# Designing a minibinder against Clostridium FliT

The surface covered by this 64-residue minibinder is a mostly helical face of the flagellar protein FliT from Clostridium. On the target, hydrophobic side chains such as phenylalanine, isoleucine and valine lie among glutamates, lysines and arginines. Every structure and every change in binding described here is a computational prediction, unconfirmed by measurement.

Target sequence: MIDFRIEALNIQKEFIILIDKEDFTGIEELIKKRKEFYISYSEHNSKELKEFLNSKEYRDSEIKVNLAFNLLKENVKNEIDRLKASRNASRQYQNNIAHRNGFINKKI

Starting binder sequence: MSFFFDDDFGFSPEEKEQYYRDAIELLESMPDPEDRELAEFIKRNPGELSALQYLAITRRVLRQ

Backbone model:
Amino acid sequence: MIDFRIEALNIQKEFIILIDKEDFTGIEELIKKRKEFYISYSEHNSKELKEFLNSKEYRDSEIKVNLAFNLLKENVKNEIDRLKASRNASRQYQNNIAHRNGFINKKI
Amino acid sequence: MSFFFDDDFGFSPEEKEQYYRDAIELLESMPDPEDRELAEFIKRNPGELSALQYLAITRRVLRQ
Repeated sequence: MIDFRIEALNIQKEFIILIDKEDFTGIEELIKKRKEFYISYSEHNSKELKEFLNSKEYRDSEIKVNLAFNLLKENVKNEIDRLKASRNASRQYQNNIAHRNGFINKKI
Repeated sequence: MSFFFDDDFGFSPEEKEQYYRDAIELLESMPDPEDRELAEFIKRNPGELSALQYLAITRRVLRQ
């Protein structure tokens, strides 16, 4: 019962840190932890949990997590697009895509 | 309320499909036969991985 709100918000902050680091293993583990956390508290405090999840404080944290994820998604899409453009300019990499280090190392 | 999404972390079915295709395309373009084997595993088991796992595969391949 003590301050599940603090723990819930800390999980959200941790998501942002892991997303910024692109720590996908950490993100997967945190998703499991979040699920277990909410299952555990919903058994005894479902009404209070629902009220908190609809609060402005929690909604603001969700917006921040979603923004972090959207940035990651766009960065991956942009890198894929750059790889496709690089392939059109240089077909010599068809045998070894991993040797595109020169293009990746120059990205900002 | 993004945690109400049908995926684990708010990825839409359309996003999951796109990330699946991107991961397969990248893996099949790689010279390493283990990457080709992973692509075949994913194709045979399309429900086994999450959208996040497809993104993780894609990011790892892009960084090699």

The binder meets this face with its N-terminal loop and its first and third helices. All substitutions are in the binder. Each mutant is made from, and compared with, the current lead, which at first is the starting design.

## Mutant 1

Problem. Binder loop residue Phe9 packs against target Phe15, Ile31 and Phe69, while Glu25 in helix 1 grazes target Lys84. Arg59 in helix 3 rests on target Phe24 and Val76 and forms salt bridges with Glu22 and Glu79. What does F9Y/E25L/R59E do?

Solution. Predicted affinity is lower, and no reliable pose emerges. Placing a negative charge between target glutamates is a plausible cause, though the three substitutions cannot be separated.

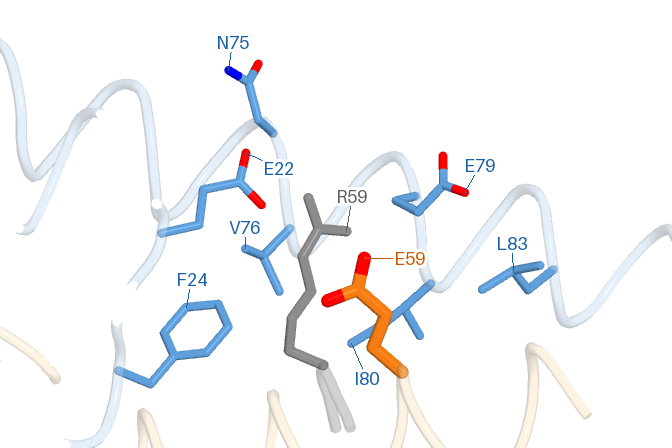
R59E near target Glu22, Phe24 and Glu79, with the old side chain gray, the new one orange and target residues blue. Throughout, dashed lines are the polar contacts of just the one model drawn; the text counts only contacts that most of the models share.

## Mutant 2

Problem. Binder Tyr19 in helix 1 brushes target Lys73, and Arg21 and Met30 make no lasting contact. Gln53 in helix 3 hydrogen-bonds to target Glu28. How does Y19F/R21E/M30R/Q53P fare?

Solution. It is less likely to bind, by the model, which cannot place it with confidence. Proline may disrupt helix 3, but any of the substitutions could contribute.

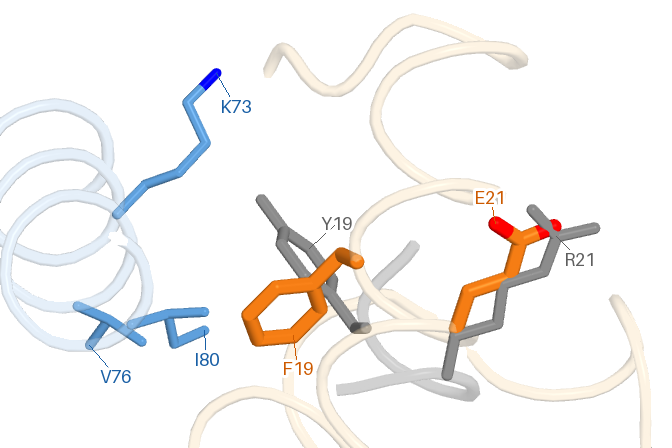
Y19F and R21E with target Lys73, Val76 and Ile80.

## Mutant 3

Problem. What happens with Y19F alone, which removes the hydroxyl from the binder ring that brushes target Lys73?

Solution. Predicted binding is stronger, and this becomes the current lead. Phe19 packs against target Lys73 and Val76, and binder Glu25 gains a salt bridge to target Lys84. The less polar ring probably suits valine and the hydrocarbon stem of lysine. Mutant 2's setback therefore seems to involve its other substitutions.

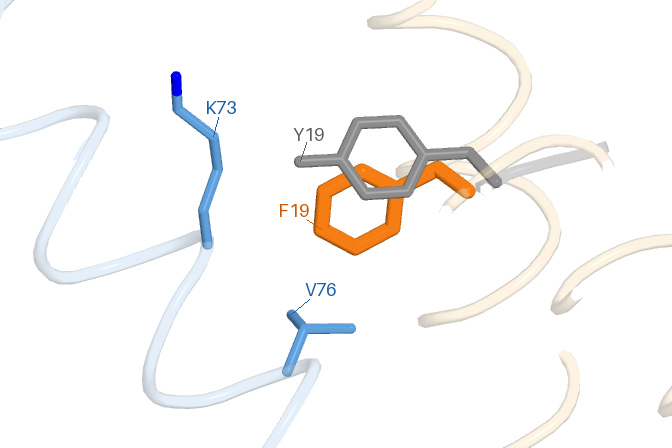
Y19F beside target Lys73 and Val76.

## Mutant 4

Problem. Binder loop residue Phe3 skims target Arg34, Tyr58, Glu62 and Asn66. Tyr20 in helix 1 has no steady partner, and Gln53 hydrogen-bonds to target Glu28. What follows from F3M/Y20R/Q53R?

Solution. Predicted affinity is essentially unchanged, so the lead stays. Arg53 forms a salt bridge with target Glu28, Met3 grazes target Arg34, and Arg20 stays clear. Trading one polar interaction for another may offer little.

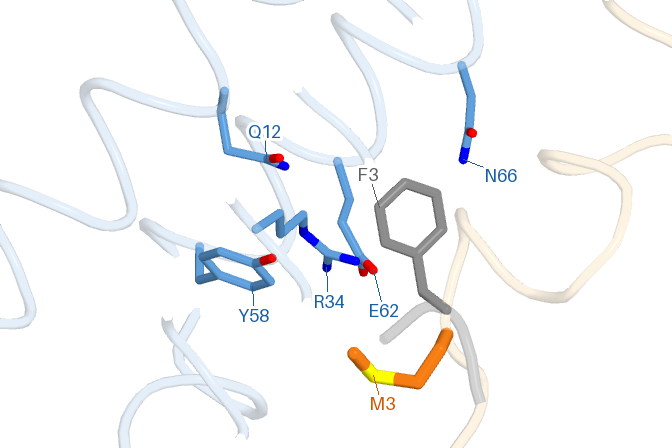
F3M with target Arg34, Tyr58, Glu62 and Asn66.

## Mutant 5

Problem. Binder Phe3 makes only glancing contacts around target Arg34 and Glu62. Does F3M matter by itself?

Solution. The mutant is about level by the score and is not kept. Met3 has no steady contact. Binder Phe5 picks up target Lys35, while the bridge from binder Glu25 to target Lys84 disappears. The ring at position 3 apparently contributes little in this lead.

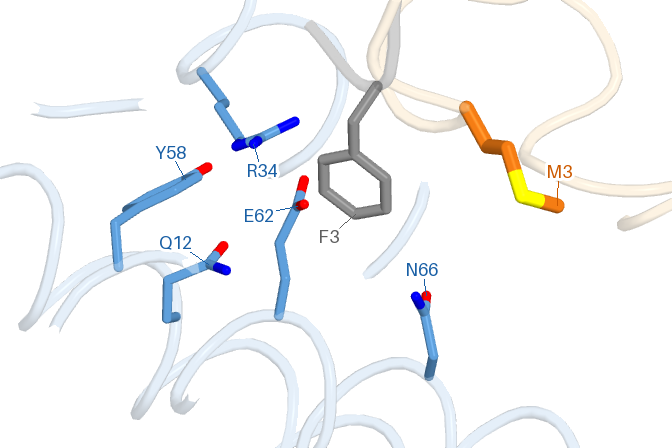
F3M alone, near target Arg34, Glu62 and Asn66.

## Mutant 6

Problem. Binder Leu26 in helix 1 lightly touches target Ile80, Leu83 and Arg87. What is the effect of L26E?

Solution. Predicted binding is weaker, although Glu26 forms a salt bridge with target Arg87. The cost of placing a charge beside the target's hydrophobic Ile80 and Leu83 may outweigh that pairing.

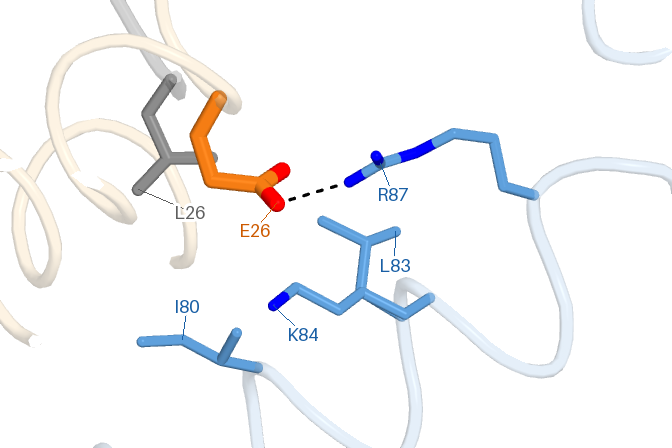
L26E among target Ile80, Leu83, Lys84 and Arg87.

## Mutant 7

Problem. Binder Gln18 in helix 1 just reaches target Lys77. How does Q18E compare?

Solution. It is inferior by the score. Glu18 packs against target Lys77 and forms a salt bridge with it, but binder Phe11 loses its packing on target Phe69. An exposed ion pair may be poor compensation for aromatic contact.

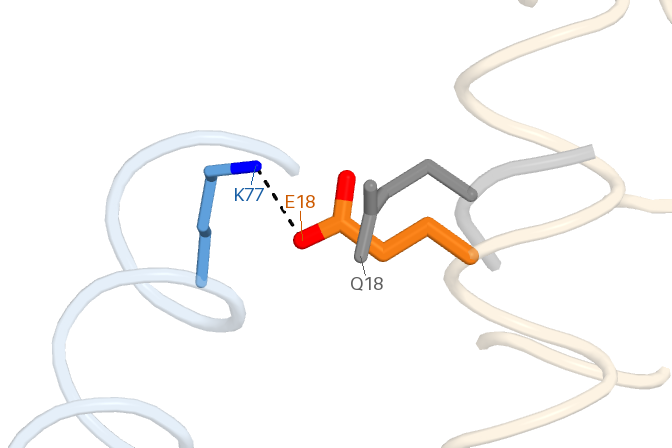
Q18E next to target Lys77.

## Mutant 8

Problem. In the binder's loop, Phe4 grazes target Arg34, and Phe11 lies against target Phe69 and Lys73. In helix 3, Leu55 packs on target Phe24, Leu72 and Val76, and Ala56 on Phe24. What does F4P/F11P/L55Y/A56Q do?

Solution. Predicted affinity is far lower, with no dependable pose. Losing the loop rings and crowding target Phe24 with larger, more polar side chains could both be responsible.

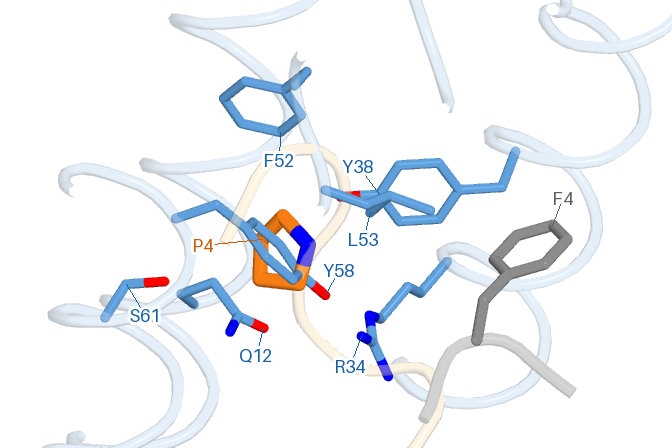
F4P laid onto the earlier design's pose, near target Arg34, Tyr38 and Tyr58.

## Mutant 9

Problem. Binder loop residue Phe5 has no consistent target contact. What comes of F5D?

Solution. Predicted binding hardly changes, and the lead stands. Asp5 also finds no steady partner, which probably explains why such different side chains are interchangeable here.

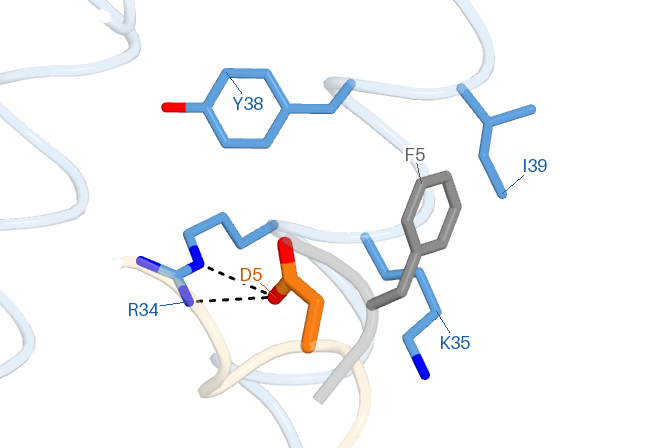
F5D near target Arg34, Lys35 and Tyr38.

## Mutant 10

Problem. Binder Phe5 is unengaged, Phe9 packs against target Phe15, Ile31 and Phe69, and Glu15 in helix 1 forms a salt bridge with target Lys73. How does F5V/F9M/E15W perform?

Solution. By the model, it is less likely to bind. Val5 grazes target Arg34, Met9 loses target Phe15, and Trp15 packs on target Lys73 without pairing its charge. Binder Gln53 also lets go of target Glu28. These losses may add up, but no substitution is isolated.

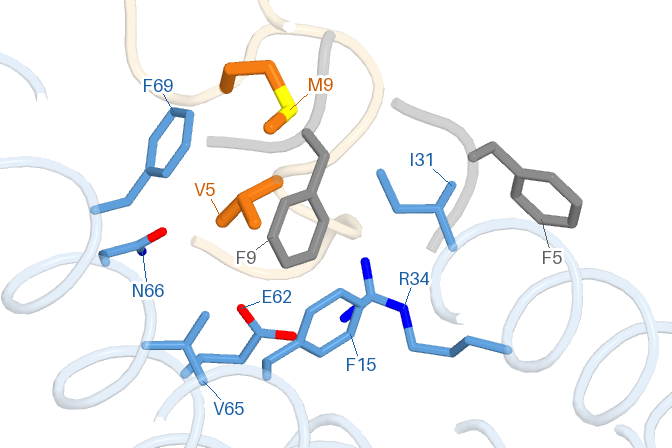
F9M and F5V with target Phe15, Ile31, Arg34 and Phe69.

## Mutant 11

Problem. Binder Phe5 and helix 1 residue Lys16 lack steady contacts, while Gln53 hydrogen-bonds to target Glu28. What is the result of F5D/K16R/Q53R?

Solution. Predicted affinity is higher, and all three substitutions enter the current lead. Asp5 forms a salt bridge with target Arg34, despite the like charge of target Glu62 nearby, and binder Phe4 gains packing on target Ile31. Arg16 stays unengaged, and Arg53 only skims target Thr25 and Glu28. The loop may be better seated, but F5D alone was neutral, so the credit belongs to the combination.

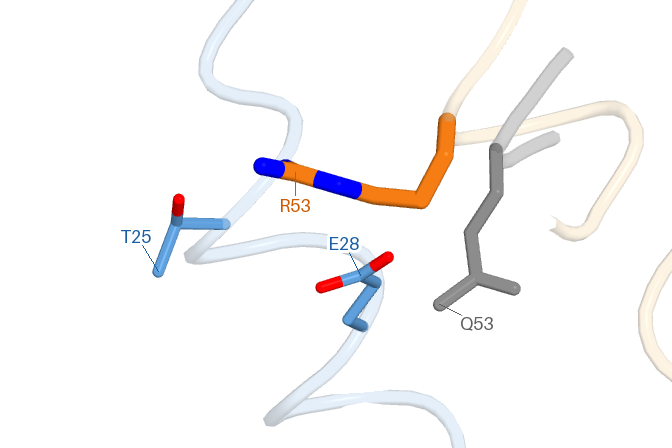
Q53R beside target Thr25 and Glu28.

## Mutant 12

Problem. Binder Phe3 now packs on target Asn66, Phe69 and Asn70, and Phe4 fills a hydrophobic patch including target Phe15, Ile31, Val65 and Phe69. In helix 3, Ala56 touches target Phe24, and Leu62 touches target Glu79. What does F3W/F4I/A56L/L62Y do?

Solution. Predicted binding is much weaker, and the pose shifts. Trp3 moves to target Arg34, Tyr38 and Leu53, while Ile4 retains only target Val65. Leu56 stays on target Phe24, and Tyr62 reaches target Ile80, Leu83, Lys84 and Arg87. Vacating the Phe4 patch is a likely cost, though the bulkier substitutions may also displace the binder.

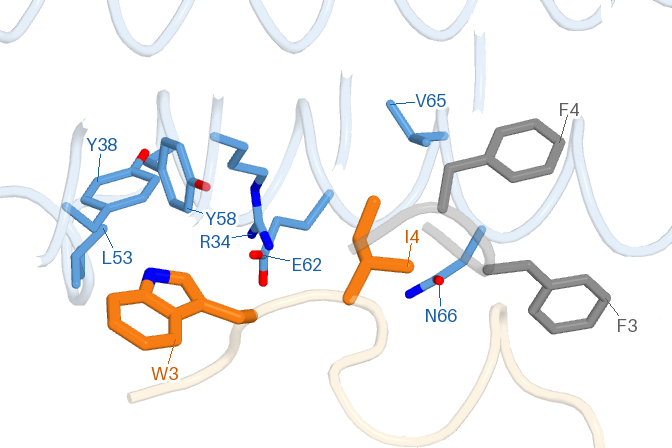
F3W and F4I near target Arg34, Tyr38 and Val65, with the old binder laid onto the new pose.

## Mutant 13

Problem. Binder Asp5 pairs with target Arg34, Phe11 packs on target Lys73, and Leu26 grazes target Ile80 and Leu83. How does D5N/F11A/L26P turn out?

Solution. It is far inferior by the score. The binder moves, none of the new residues holds a steady contact, and binder Phe4 loses target Phe15 and Val65. Removing a charge and a ring while putting proline into helix 1 probably weakens several supports at once.

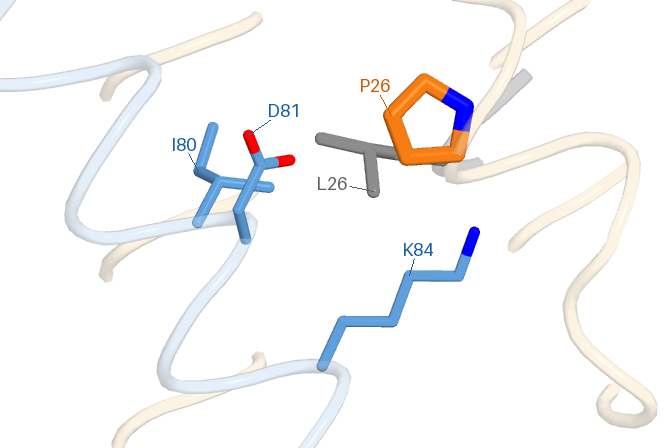
L26P near target Ile80, Asp81 and Lys84, with the old binder laid onto the new pose.

## Mutant 14

Problem. Binder Asp5 forms a salt bridge with target Arg34 and lies close to target Glu62. What does D5I change?

Solution. Predicted affinity is lower. Ile5 merely brushes target Arg34, and binder Phe4 leaves target Phe15 and Ile31 for Arg34 and Glu62. In this lead, the aspartate seems to help hold the neighboring ring in its hydrophobic patch, a role it did not show in mutant 9.

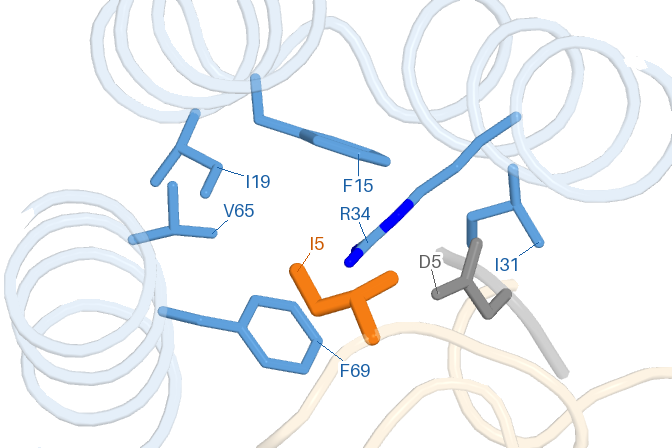
D5I with target Phe15, Ile31 and Arg34, with the old binder laid onto the new pose.

## Mutant 15

Problem. In binder helix 3, Leu55 packs on target Phe24, Phe69 and Val76. Arg59 forms salt bridges with target Glu22 and Glu79, and Arg63 with Glu22. What follows from L55F/R59Q/R63F?

Solution. The mutant is much less likely to bind, by the model. Phe55 packs on target Phe24, Leu72, Lys73 and Val76, Gln59 hydrogen-bonds to target Glu22, and Phe63 rests on target Glu79. The arginine salt bridges are gone, and the binder's loop loses packing too. Forfeiting charge complementarity is a plausible reason, although the larger residue at 55 may contribute.

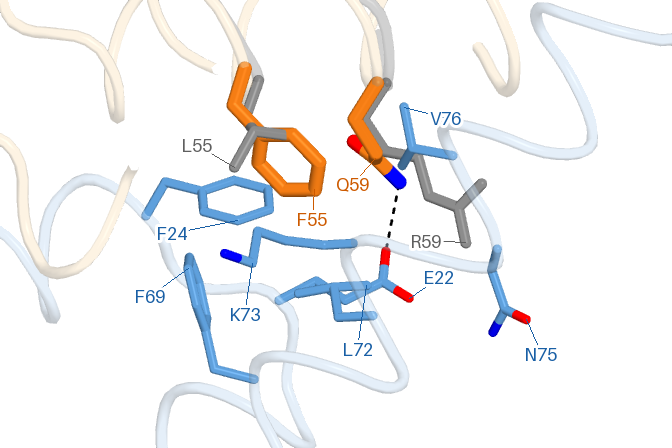
L55F and R59Q with target Glu22, Phe24, Phe69 and Val76.

## Mutant 16

Problem. In the binder's loop, Phe3 packs on target Asn66, Phe69 and Asn70, Asp6 is unengaged, and Phe9 packs on target Ile31 and Phe69, with a backbone hydrogen bond to Lys73. Thr58 in helix 3 touches target Val76 and Ile80. How does F3M/D6G/F9P/T58A fare?

Solution. Predicted binding is stronger, making this the current lead. Met3 keeps target Asn66 and Phe69, Pro9 keeps Ile31, Gly6 stays clear, and Ala58 only grazes Val76 and Ile80. Binder Leu26 gains target Ile80, and binder Leu55 gains target Leu72 and Lys73. A reshaped loop and a smaller residue at 58 may let the helices settle closer, but individual contributions are unresolved.

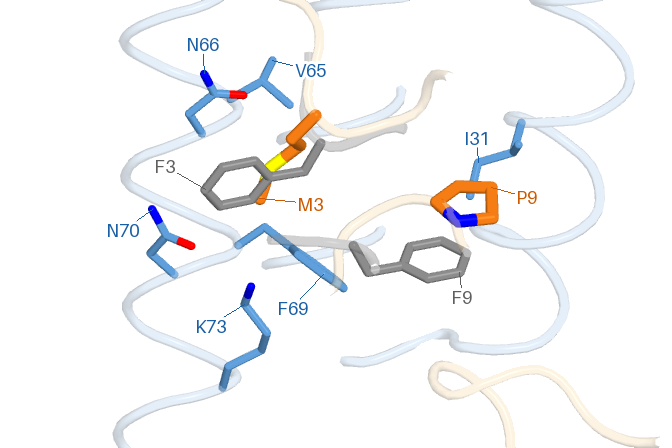
F3M and F9P with target Ile31, Asn66, Phe69 and Lys73.

## Mutant 17

Problem. Binder Phe19 packs on target Lys73 and Ile80. What is the effect of F19M?

Solution. Predicted affinity is about the same, so Phe19 stays. Met19 makes no steady contact, and binder Glu15 and Leu55 lose packing on target Lys73. The contacts do not explain this tolerance.

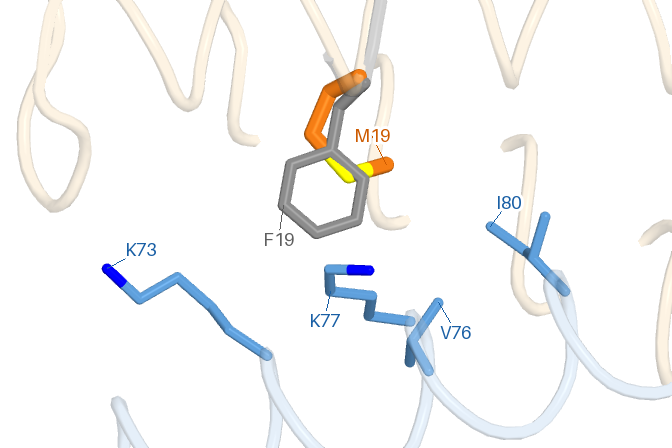
F19M near target Lys73, Val76 and Ile80.

## The resulting design

Mutant 16 is the best overall. It carries F3M/F5D/D6G/F9P/K16R/Y19F/Q53R/T58A, has a confidently modelled interface, and is far superior to the start by the score.

Final binder sequence: MSMFDGDDPGFSPEEREQFYRDAIELLESMPDPEDRELAEFIKRNPGELSALRYLAIARRVLRQ

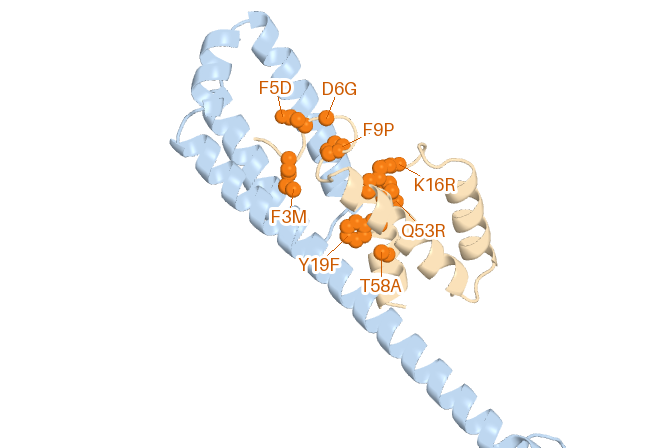
The whole final complex, with the target pale blue, the binder pale orange and side chains that differ from the start as orange spheres.

## What FliT wants from a binder

The predictions favor hydrophobic side chains over two neighboring patches. Binder Phe4 covers target Phe15, Ile31, Val65 and Phe69, with binder Phe11 against target Phe69 and Lys73. Binder Leu52, Leu55 and the small Ala56 surround target Phe24, while binder Leu26 and Leu62 meet target Ile80. At binder position 19, phenylalanine is preferred to tyrosine, and methionine is tolerated.

Around these patches, the predictions favor complementary charges: binder Arg59 and Arg63 at the target's Glu22 and Glu79, binder Glu15 at target Lys73, and, once the loop is seated, binder Asp5 at target Arg34. Only the last of these was tested singly.

The predictions argue against glutamate at binder positions 18 and 26, even though each makes a salt bridge. With less certainty, because the substitutions came in groups, they also argue against proline in the helices, bulkier residues facing target Phe24, and removing binder Phe4, Phe11 or the arginines at 59 and 63.